The binder covers a long stretch of a YceI family protein, running between the target's first and last β-strands and spreading onto a nearby helix and loop. The binder itself is a 93-residue miniprotein. All structures and binding effects described here are inferred by computation, and none has been observed in an experiment.

Target sequence: MHDWEMTGSASTFSGTVSGNTITNVTFTVPVRNLKAEKGKTMEKKAYDALKADKAPNISFTATSINLGKSNATGKLTIAGATKTVAFPISVVKKGNAYIIDGSETIKMSEFGMERPGFMGIKTGDVVTVKVNVVAD

Starting binder sequence: QNKKIKIYKLKKKQELIIKMPNENKIIDGFYDKELKEPIVTLYDKKLKKSGILYSKDKEKVKKGMKEFGIKISGKDYKELKAFAEDVEEKALQ

In silico complex, binder last:
Amino acid sequence: MHDWEMTGSASTFSGTVSGNTITNVTFTVPVRNLKAEKGKTMEKKAYDALKADKAPNISFTATSINLGKSNATGKLTIAGATKTVAFPISVVKKGNAYIIDGSETIKMSEFGMERPGFMGIKTGDVVTVKVNVVAD
Amino acid sequence: QNKKIKIYKLKKKQELIIKMPNENKIIDGFYDKELKEPIVTLYDKKLKKSGILYSKDKEKVKKGMKEFGIKISGKDYKELKAFAEDVEEKALQ
């Protein structure tokens, strides 16, 4: 069972398809659109860890990403800190839409985050972030 | 050949999943349908032991707290109760 899982929808994505790339990529998710699997008590603690009041959005920007399977490199902003990250990504054209899947791990300590905890039991430092976007 | 994607709306799938797993100790909750109560458990991966931290059965709670050496503060109890209430609310929806 997952102890601290947040899921969200209603993100925005933009980019320009040019040849075999998507340029000027921006992806944004409002932190308060994230919902905790385990309910509101854990959700509030996760919002505090993500610094939702002062940093209301998780975002990723990249100059370009490639169609097909590749590594995307860009800037991830989470909890008000911005870091360059690289991660495997899959971009598949299906009809007029682009299906974009990516998965990455980050360390909360590298983004200045405090690990959320419950009864003195804290998460580990490693966070898995998974993204699934359909853009057209 | 240039196609600009300026605005997009996600139609049917979750766009972002963030997982922050516990490394060793896992606190979990479930609703016991026979007893009609939420139950909160602790599982320690290193000890391979489980215990009950929240239940109407106060003897099981006392045993679980003692086994894991937990001396619960008033603040910790308020958090534990709030989590148990979340578990119950979700189960009864």
């Amino acid at each position: 069972m997952h102890d601290w899982e947040m899921t969200g929808s209603a993100s925005t994505f933009s980019g320009t398809v040019s040849g075999n790339t998507i340029t000027n990529v921006t992806f944004t998710v409002p932190v308060r659109n994230l919902k905790a699997e385990k309910g509101k008590t854990m959700e509030k603690k996760a919002y505090d860890a993500l610094k939702a009041d002062k940093a209301p959005n998780i975002s990723f920007t990249a100059t370009s990403i490639n169609l097909g399977k590749s590594n995307a490199t860009g800037k991830l902003t989470i909890a008000g800190a911005t870091k360059t990250v690289a991660f495997p990504i899959s971009v598949v054209k299906k009809g007029n839409a682009y299906i974009i899947d990516g998965s990455e791990t980050i360390k909360m300590s590298e983004f200045g985050m405090e690990r959320p905890g419950f009864m003195g039991i804290k998460t580990g430092d490693v966070v898995t972030v998974k993204v699934n976007v359909v853009a057209d | 050949q240039n196609k600009k994607i300026k605005i997009y709306k996600l139609k049917k799938k979750q766009e972002l999943i963030i997982k922050m797993p516990n490394e060793n100790k896992i606190i979990d909750g479930f609703y016991d349908k026979e007893l009609k109560e939420p139950i909160v458990t602790l599982y320690d991966k290193k000890l391979k032991k489980s215990g009950i931290l929240y239940s109407k059965d106060k003897e099981k709670v006392k045993k679980g707290m003692k086994e894991f050496g937990i001396k619960i503060s008033g603040k910790d109890y308020k958090e534990l109760k709030a989590f148990a209430e979340d578990v119950e609310e979700k189960a009864l929806q």

Each design makes one or two swaps in the binder and is compared with the working design, the best one so far.

Once Y8F is made, the binder is predicted to grip the target more tightly than the starting design does. Tyr8, in the binder's opening loop, rests on the target's Val134, Ala135 and Asp136. Phe8 keeps the last two, adds the target's Phe13, Ser14, Val17, Ile22 and Tyr98, and forms a backbone hydrogen bond with Phe13. The loop rearranges, trading some backbone bonds for others. Without its hydroxyl, the ring probably settles more easily into this largely nonpolar patch. This becomes the working design.

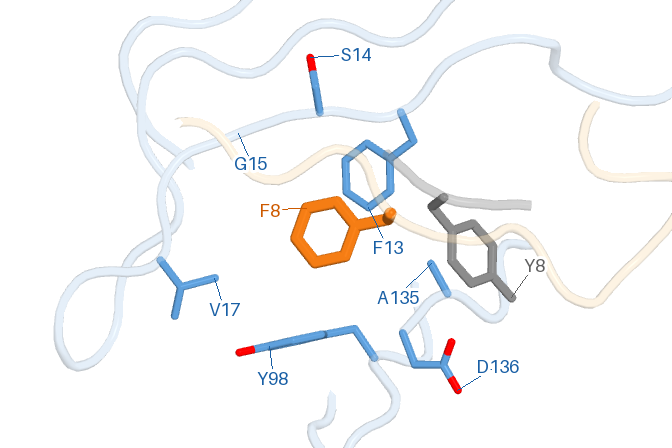
Y8F near the target's Phe13, Val17, Tyr98 and Ala135, with the old side chain in gray, the new one in orange and target residues in blue. The close-ups each come from a single predicted structure, whose polar contacts are dashed; the discussion ignores those that don't recur across predictions.

P21H leaves the modelled binder about as sticky toward the target as before. Pro21, just past the binder's first strand, makes a backbone bond with the target's Gly124. His21 keeps it, hydrogen-bonds to the target's Asp3 and Thr128, and lies against Val126 and Val127. Meanwhile, the binder's Lys6 and Phe8 lose backbone bonds to the target, which may cancel the gain. The swap is not kept.

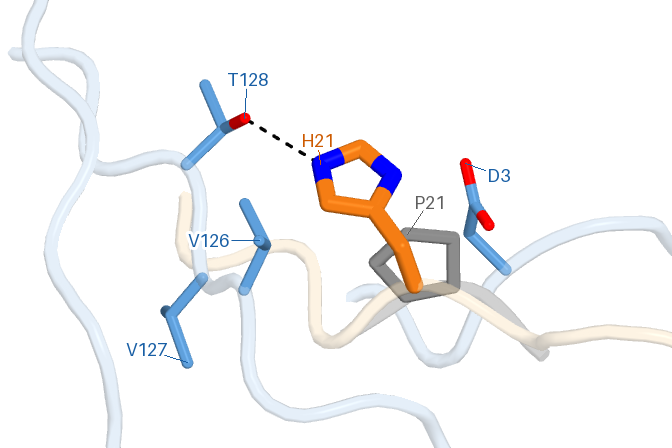
P21H with the target's Asp3, Val126, Val127 and Thr128.

With E23N and K90Y, predicted affinity for the target falls. The binder's loop residue Glu23 forms a salt bridge with the target's Arg115, which neutral Asn23 only brushes. In the binder's last helix, Lys90 hydrogen-bonds to the backbone of the target's Glu37, and Tyr90 loses that bond. Either loss could be responsible, and both swaps are dropped.

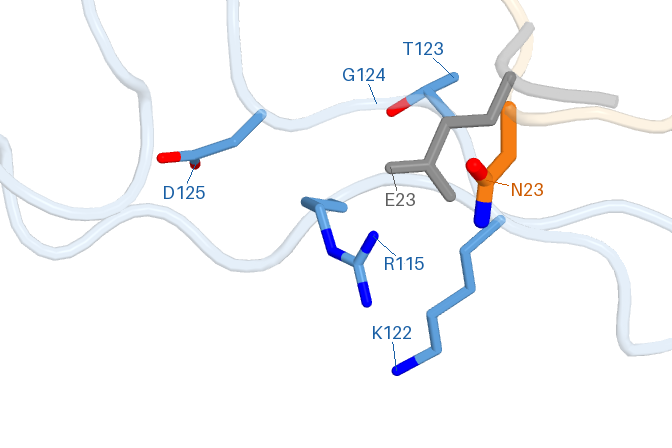
E23N with the target's Arg115 and Lys122 through Asp125.

Within the binder's first strand, E15W and I18L together lower the computed affinity. Glu15 makes backbone bonds with the target's Gly8 and Asn132, linking two target strands, and also bonds to the backbone of Ala10. Trp15 retains only the Asn132 bond, perhaps because its large ring fits poorly. Leu18 preserves Ile18's backbone bond with the target's Met6 and adds nonpolar contacts with Leu34, Leu50, Val127 and Val129, but the pair still falls short and is discarded.

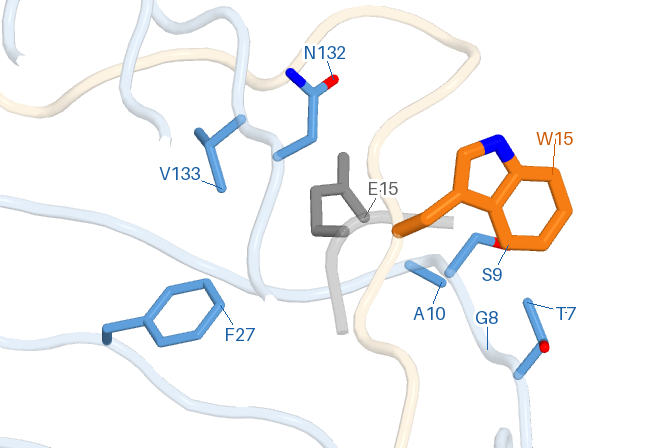
E15W with the target's Gly8, Ala10, Phe27 and Asn132.

With L80R and A82R, the binder is expected to rank far below the working design. Both positions lie in its last helix. Leu80 sits against the target's Met119, and Arg80 still reaches that residue and Phe118, but brings a charge to two greasy side chains. Arg82 loses the bond that Ala82's backbone makes to the target's Thr41. Burying a charge is a plausible cost, though the two effects cannot be separated here. Neither swap stays.

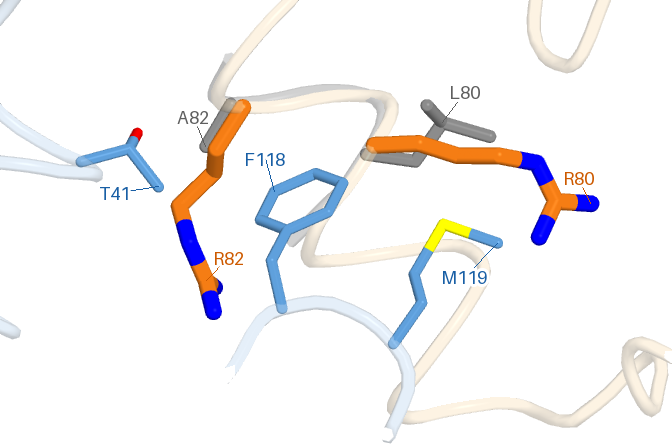
L80R and A82R with the target's Thr41, Phe118 and Met119.

E23S seems to hurt predicted binding. The binder's Glu23 pairs with the target's Arg115 and leans on Gly124, whereas short, uncharged Ser23 does neither. Asparagine gave up the same salt bridge, and this time there is no second swap, so the acidic side chain appears to matter. Glu23 stays.

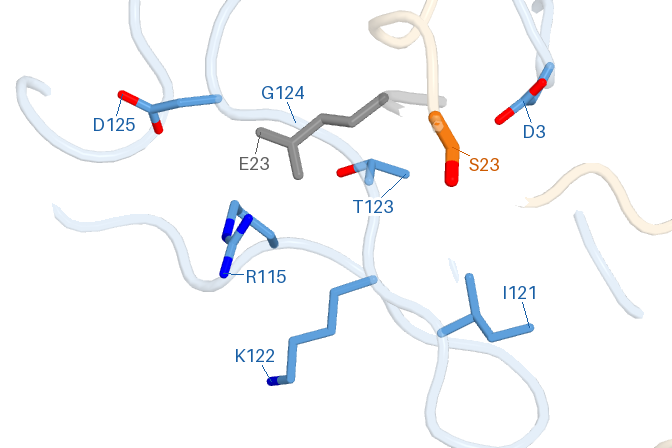
E23S with the target's Asp3, Arg115, Lys122 and Gly124.

Once L42F and I70D are made, the modelled grip is far looser than the working design's. The binder's Leu42, in its third strand, and Ile70, in a loop, only graze the target's Ile121 and Met119, respectively. Phe42 makes no lasting contact, and Asp70 just skims Ile121. Such small contact changes do not explain so large a drop. The extra bulk or the new charge may disturb the binder's own packing. Both swaps are dropped.

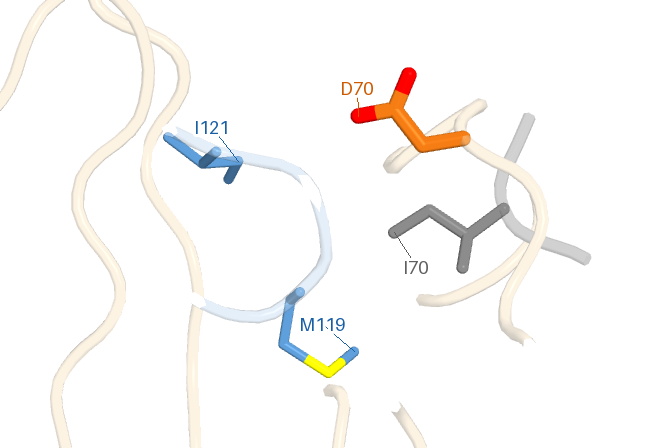
I70D with the target's Met119 and Ile121.

K13L and K19Y make the binder less sticky toward the target in the prediction. The binder's loop residue Lys13 has a backbone bond with the target's Ser9, which Leu13 loses. In the first strand, Tyr19 keeps Lys19's backbone bond with the target's Thr128, escapes the like charge of Lys130, and trades contact with Glu5 for a hydrogen bond to Asp3. The binder's Phe8 and Lys9 also lose contacts, so the cost may come from a loosened opening loop. The working design is unchanged.

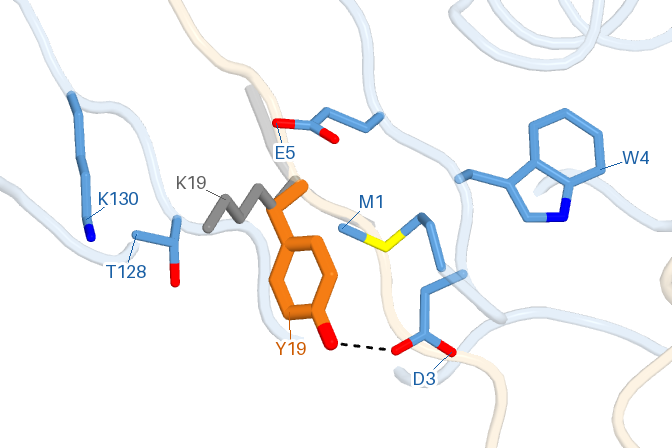
K19Y with the target's Asp3, Glu5, Thr128 and Lys130.

The L80Q variant's predicted affinity drops sharply. The binder's Gln80 touches the target's Met119 just as Leu80 does, but offers a polar amide in place of a hydrocarbon. Taken with the arginine result, this suggests that contact alone is insufficient and the position needs a nonpolar side chain, whether for the interface or for the binder's own fold. Leu80 stays.

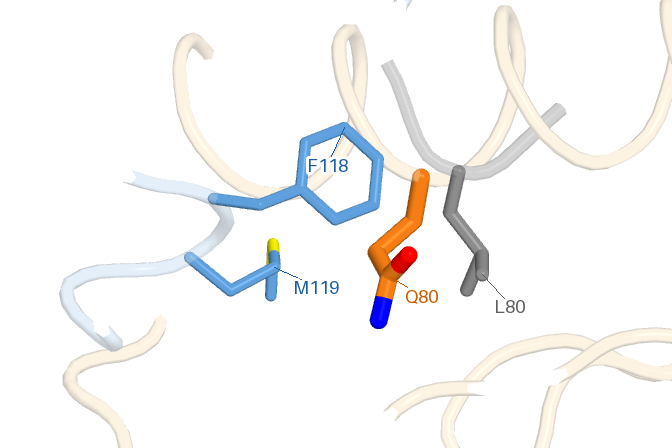
L80Q with the target's Phe118 and Met119.

Making F8W and E79S in the binder greatly reduces its computed affinity. In the working design, Phe8 nestles by the target's Phe13, Val17 and Tyr98, while Glu79, in the last helix, forms a salt bridge with the target's Lys45. The variant cannot be placed on the target with confidence, so its contacts are unknown. Tryptophan may be too large, and serine cannot supply the charge, but both explanations are tentative. Neither swap is kept.

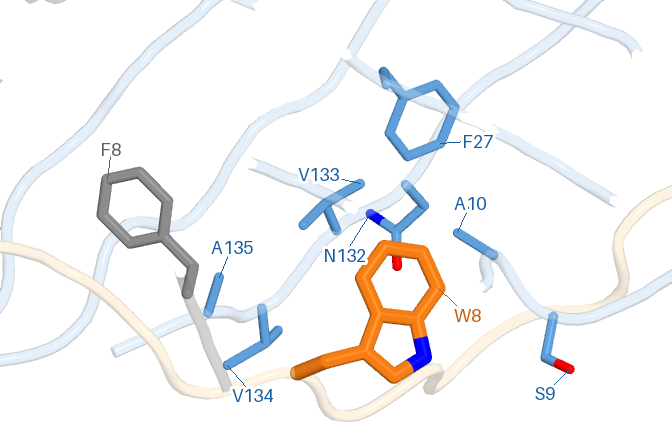
F8W, with the variant laid onto the earlier design's pose, near the target's Phe27 and Asn132 through Ala135.

With E15H and P21H, the binder is predicted to rank above the working design. His15 preserves Glu15's bonds to the target's Gly8, Ala10 and Asn132, and newly lies against Ser9 and Phe27. His21 again bonds to the target's Asp3 and Thr128, and this time the binder's Lys6 and Phe8 keep their backbone bonds. Since P21H alone made little difference, the gain may come from His15, perhaps by removing a charge near Phe27, or from the combination. Both swaps enter the working design.

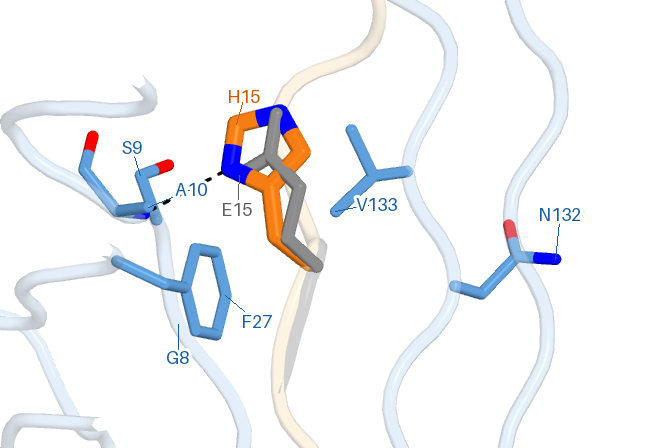
E15H with the target's Gly8, Ser9, Ala10, Phe27 and Asn132.

The pair I7Y and K13E seems not to matter for predicted binding. In the binder's opening loop, Ile7 has little contact with the target, while Tyr7 lies on the target's Thr12 and Ser14. Glu13 keeps Lys13's backbone bond with the target's Ser9 despite the reversed charge, suggesting that this position works through its main chain. Neither swap is carried forward.

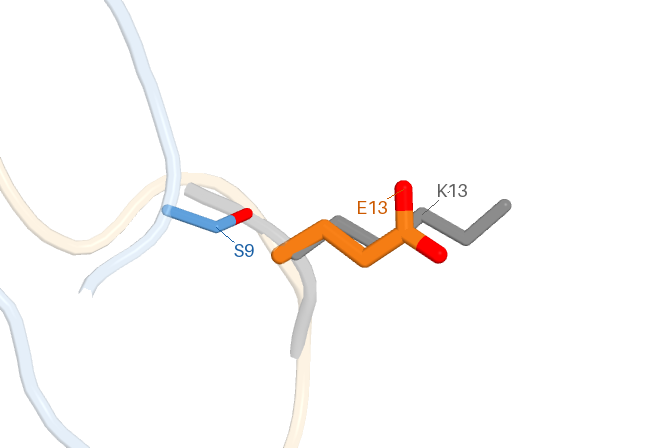
K13E beside the target's Ser9.

Once K13G is made, the binder is expected to grip about as tightly as the working design does. The binder's Gly13 has no side chain, yet its backbone still hydrogen-bonds to the target's Ser9. Glutamate and glycine both keep a link to Ser9, whereas the leucine variant lost it, which again points to the backbone. The working design retains Lys13.

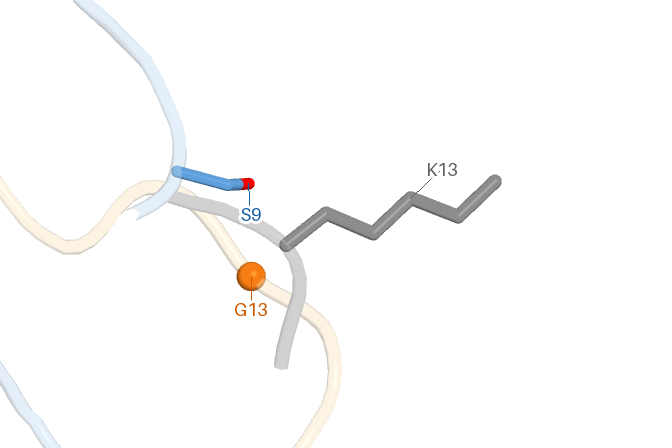
K13G beside the target's Ser9.

H15N makes the modelled binder neither noticeably more nor less sticky. Like His15, the binder's Asn15 bonds to the target's Gly8, Ala10 and Asn132 and touches Phe27, though it lets go of Val133. A ring therefore seems unnecessary. A neutral polar side chain of modest size fits the evidence, given that the glutamate and tryptophan designs fared less well. His15 stays.

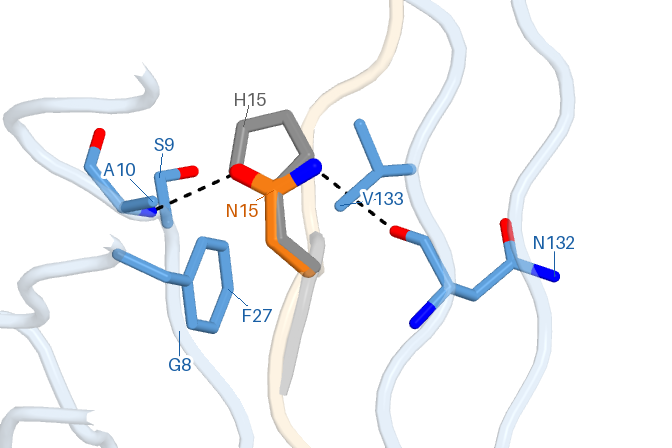
H15N with the target's Gly8, Ala10, Phe27 and Asn132.

For the variant carrying L16S and L53Y, predicted affinity is far lower. Leu16, in the binder's first strand, presses against the target's Val29 and Ile58. Ser16 keeps the backbone bond with the target's Gly8 and adds a hydrogen bond to Ser11, but no longer reaches Ile58. In the fourth strand, Tyr53 touches the target's Met119 as Leu53 does. Lost nonpolar packing at position 16 is a likely cost, although the added hydroxyl beside Met119 may contribute. Both swaps are dropped.

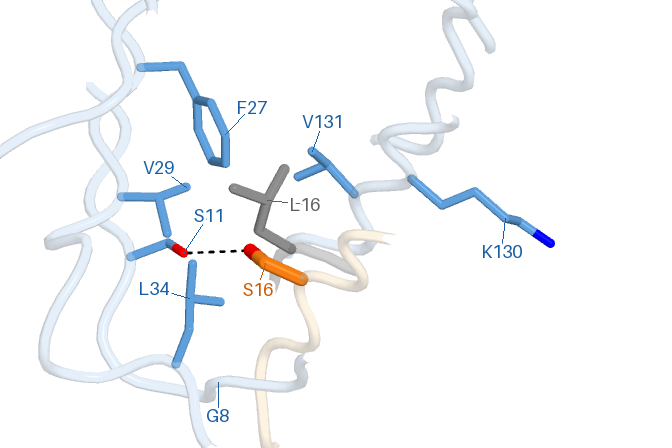
L16S with the target's Gly8, Ser11, Val29 and Leu34.

In the binder's first strand, I17V and M20V together cut the computed affinity sharply. Val17 keeps Ile17's backbone bond with the target's Lys130 but loses contact with Thr7. The binder's Met20 reaches among the target's Leu50, Met108, Pro116 and Val127, while shorter Val20 rests only on Thr123, with its backbone bond to Trp4 intact. Emptying that nonpolar pocket looks the larger loss, though neither swap is tested alone. Neither is kept.

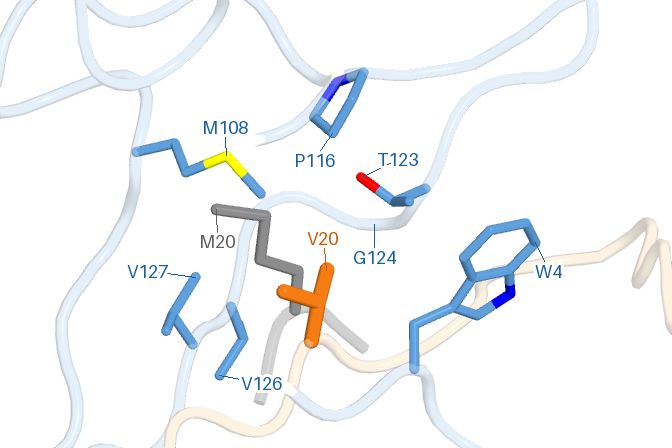
M20V with the target's Trp4, Met108, Pro116, Thr123 and Val127.

The best design overall carries Y8F, E15H and P21H. It is predicted to bind far better than the starting design, and its interface is modelled with confidence.

Final binder sequence: QNKKIKIFKLKKKQHLIIKMHNENKIIDGFYDKELKEPIVTLYDKKLKKSGILYSKDKEKVKKGMKEFGIKISGKDYKELKAFAEDVEEKALQ

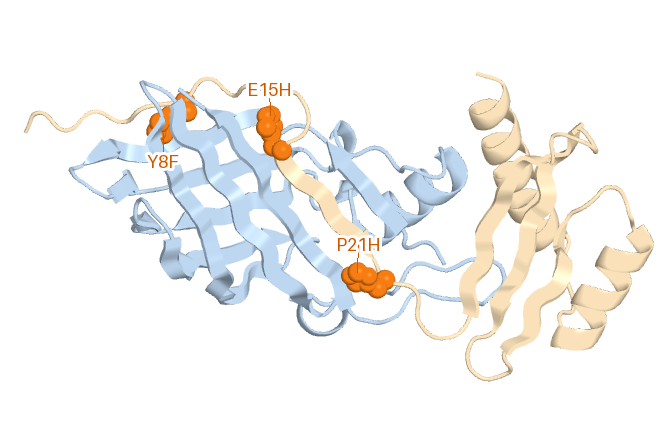
The whole final complex, with the target in pale blue, the binder in pale orange and the side chains that differ from the start as orange spheres.

Against this target, the predictions favor a binder strand, residues 15 to 20, that pairs through its backbone with target strands on both sides. They favor nonpolar side chains long enough to fill the adjoining pockets, such as Leu16 and Met20, although that evidence comes from paired swaps. At binder position 8, phenylalanine is preferred to tyrosine for the patch around the target's Phe13, Val17 and Tyr98. Histidine or asparagine suits binder position 15 when His21 is present, while position 13 can vary in designs that keep its backbone link to the target's Ser9.

Elsewhere, the predictions favor an acidic binder residue at position 23, facing the target's Arg115, and a nonpolar one at position 80, against the target's Met119. They disfavor polar or charged groups beside that methionine, shortened pocket-filling side chains and, less certainly, tryptophan at binder position 8 or 15.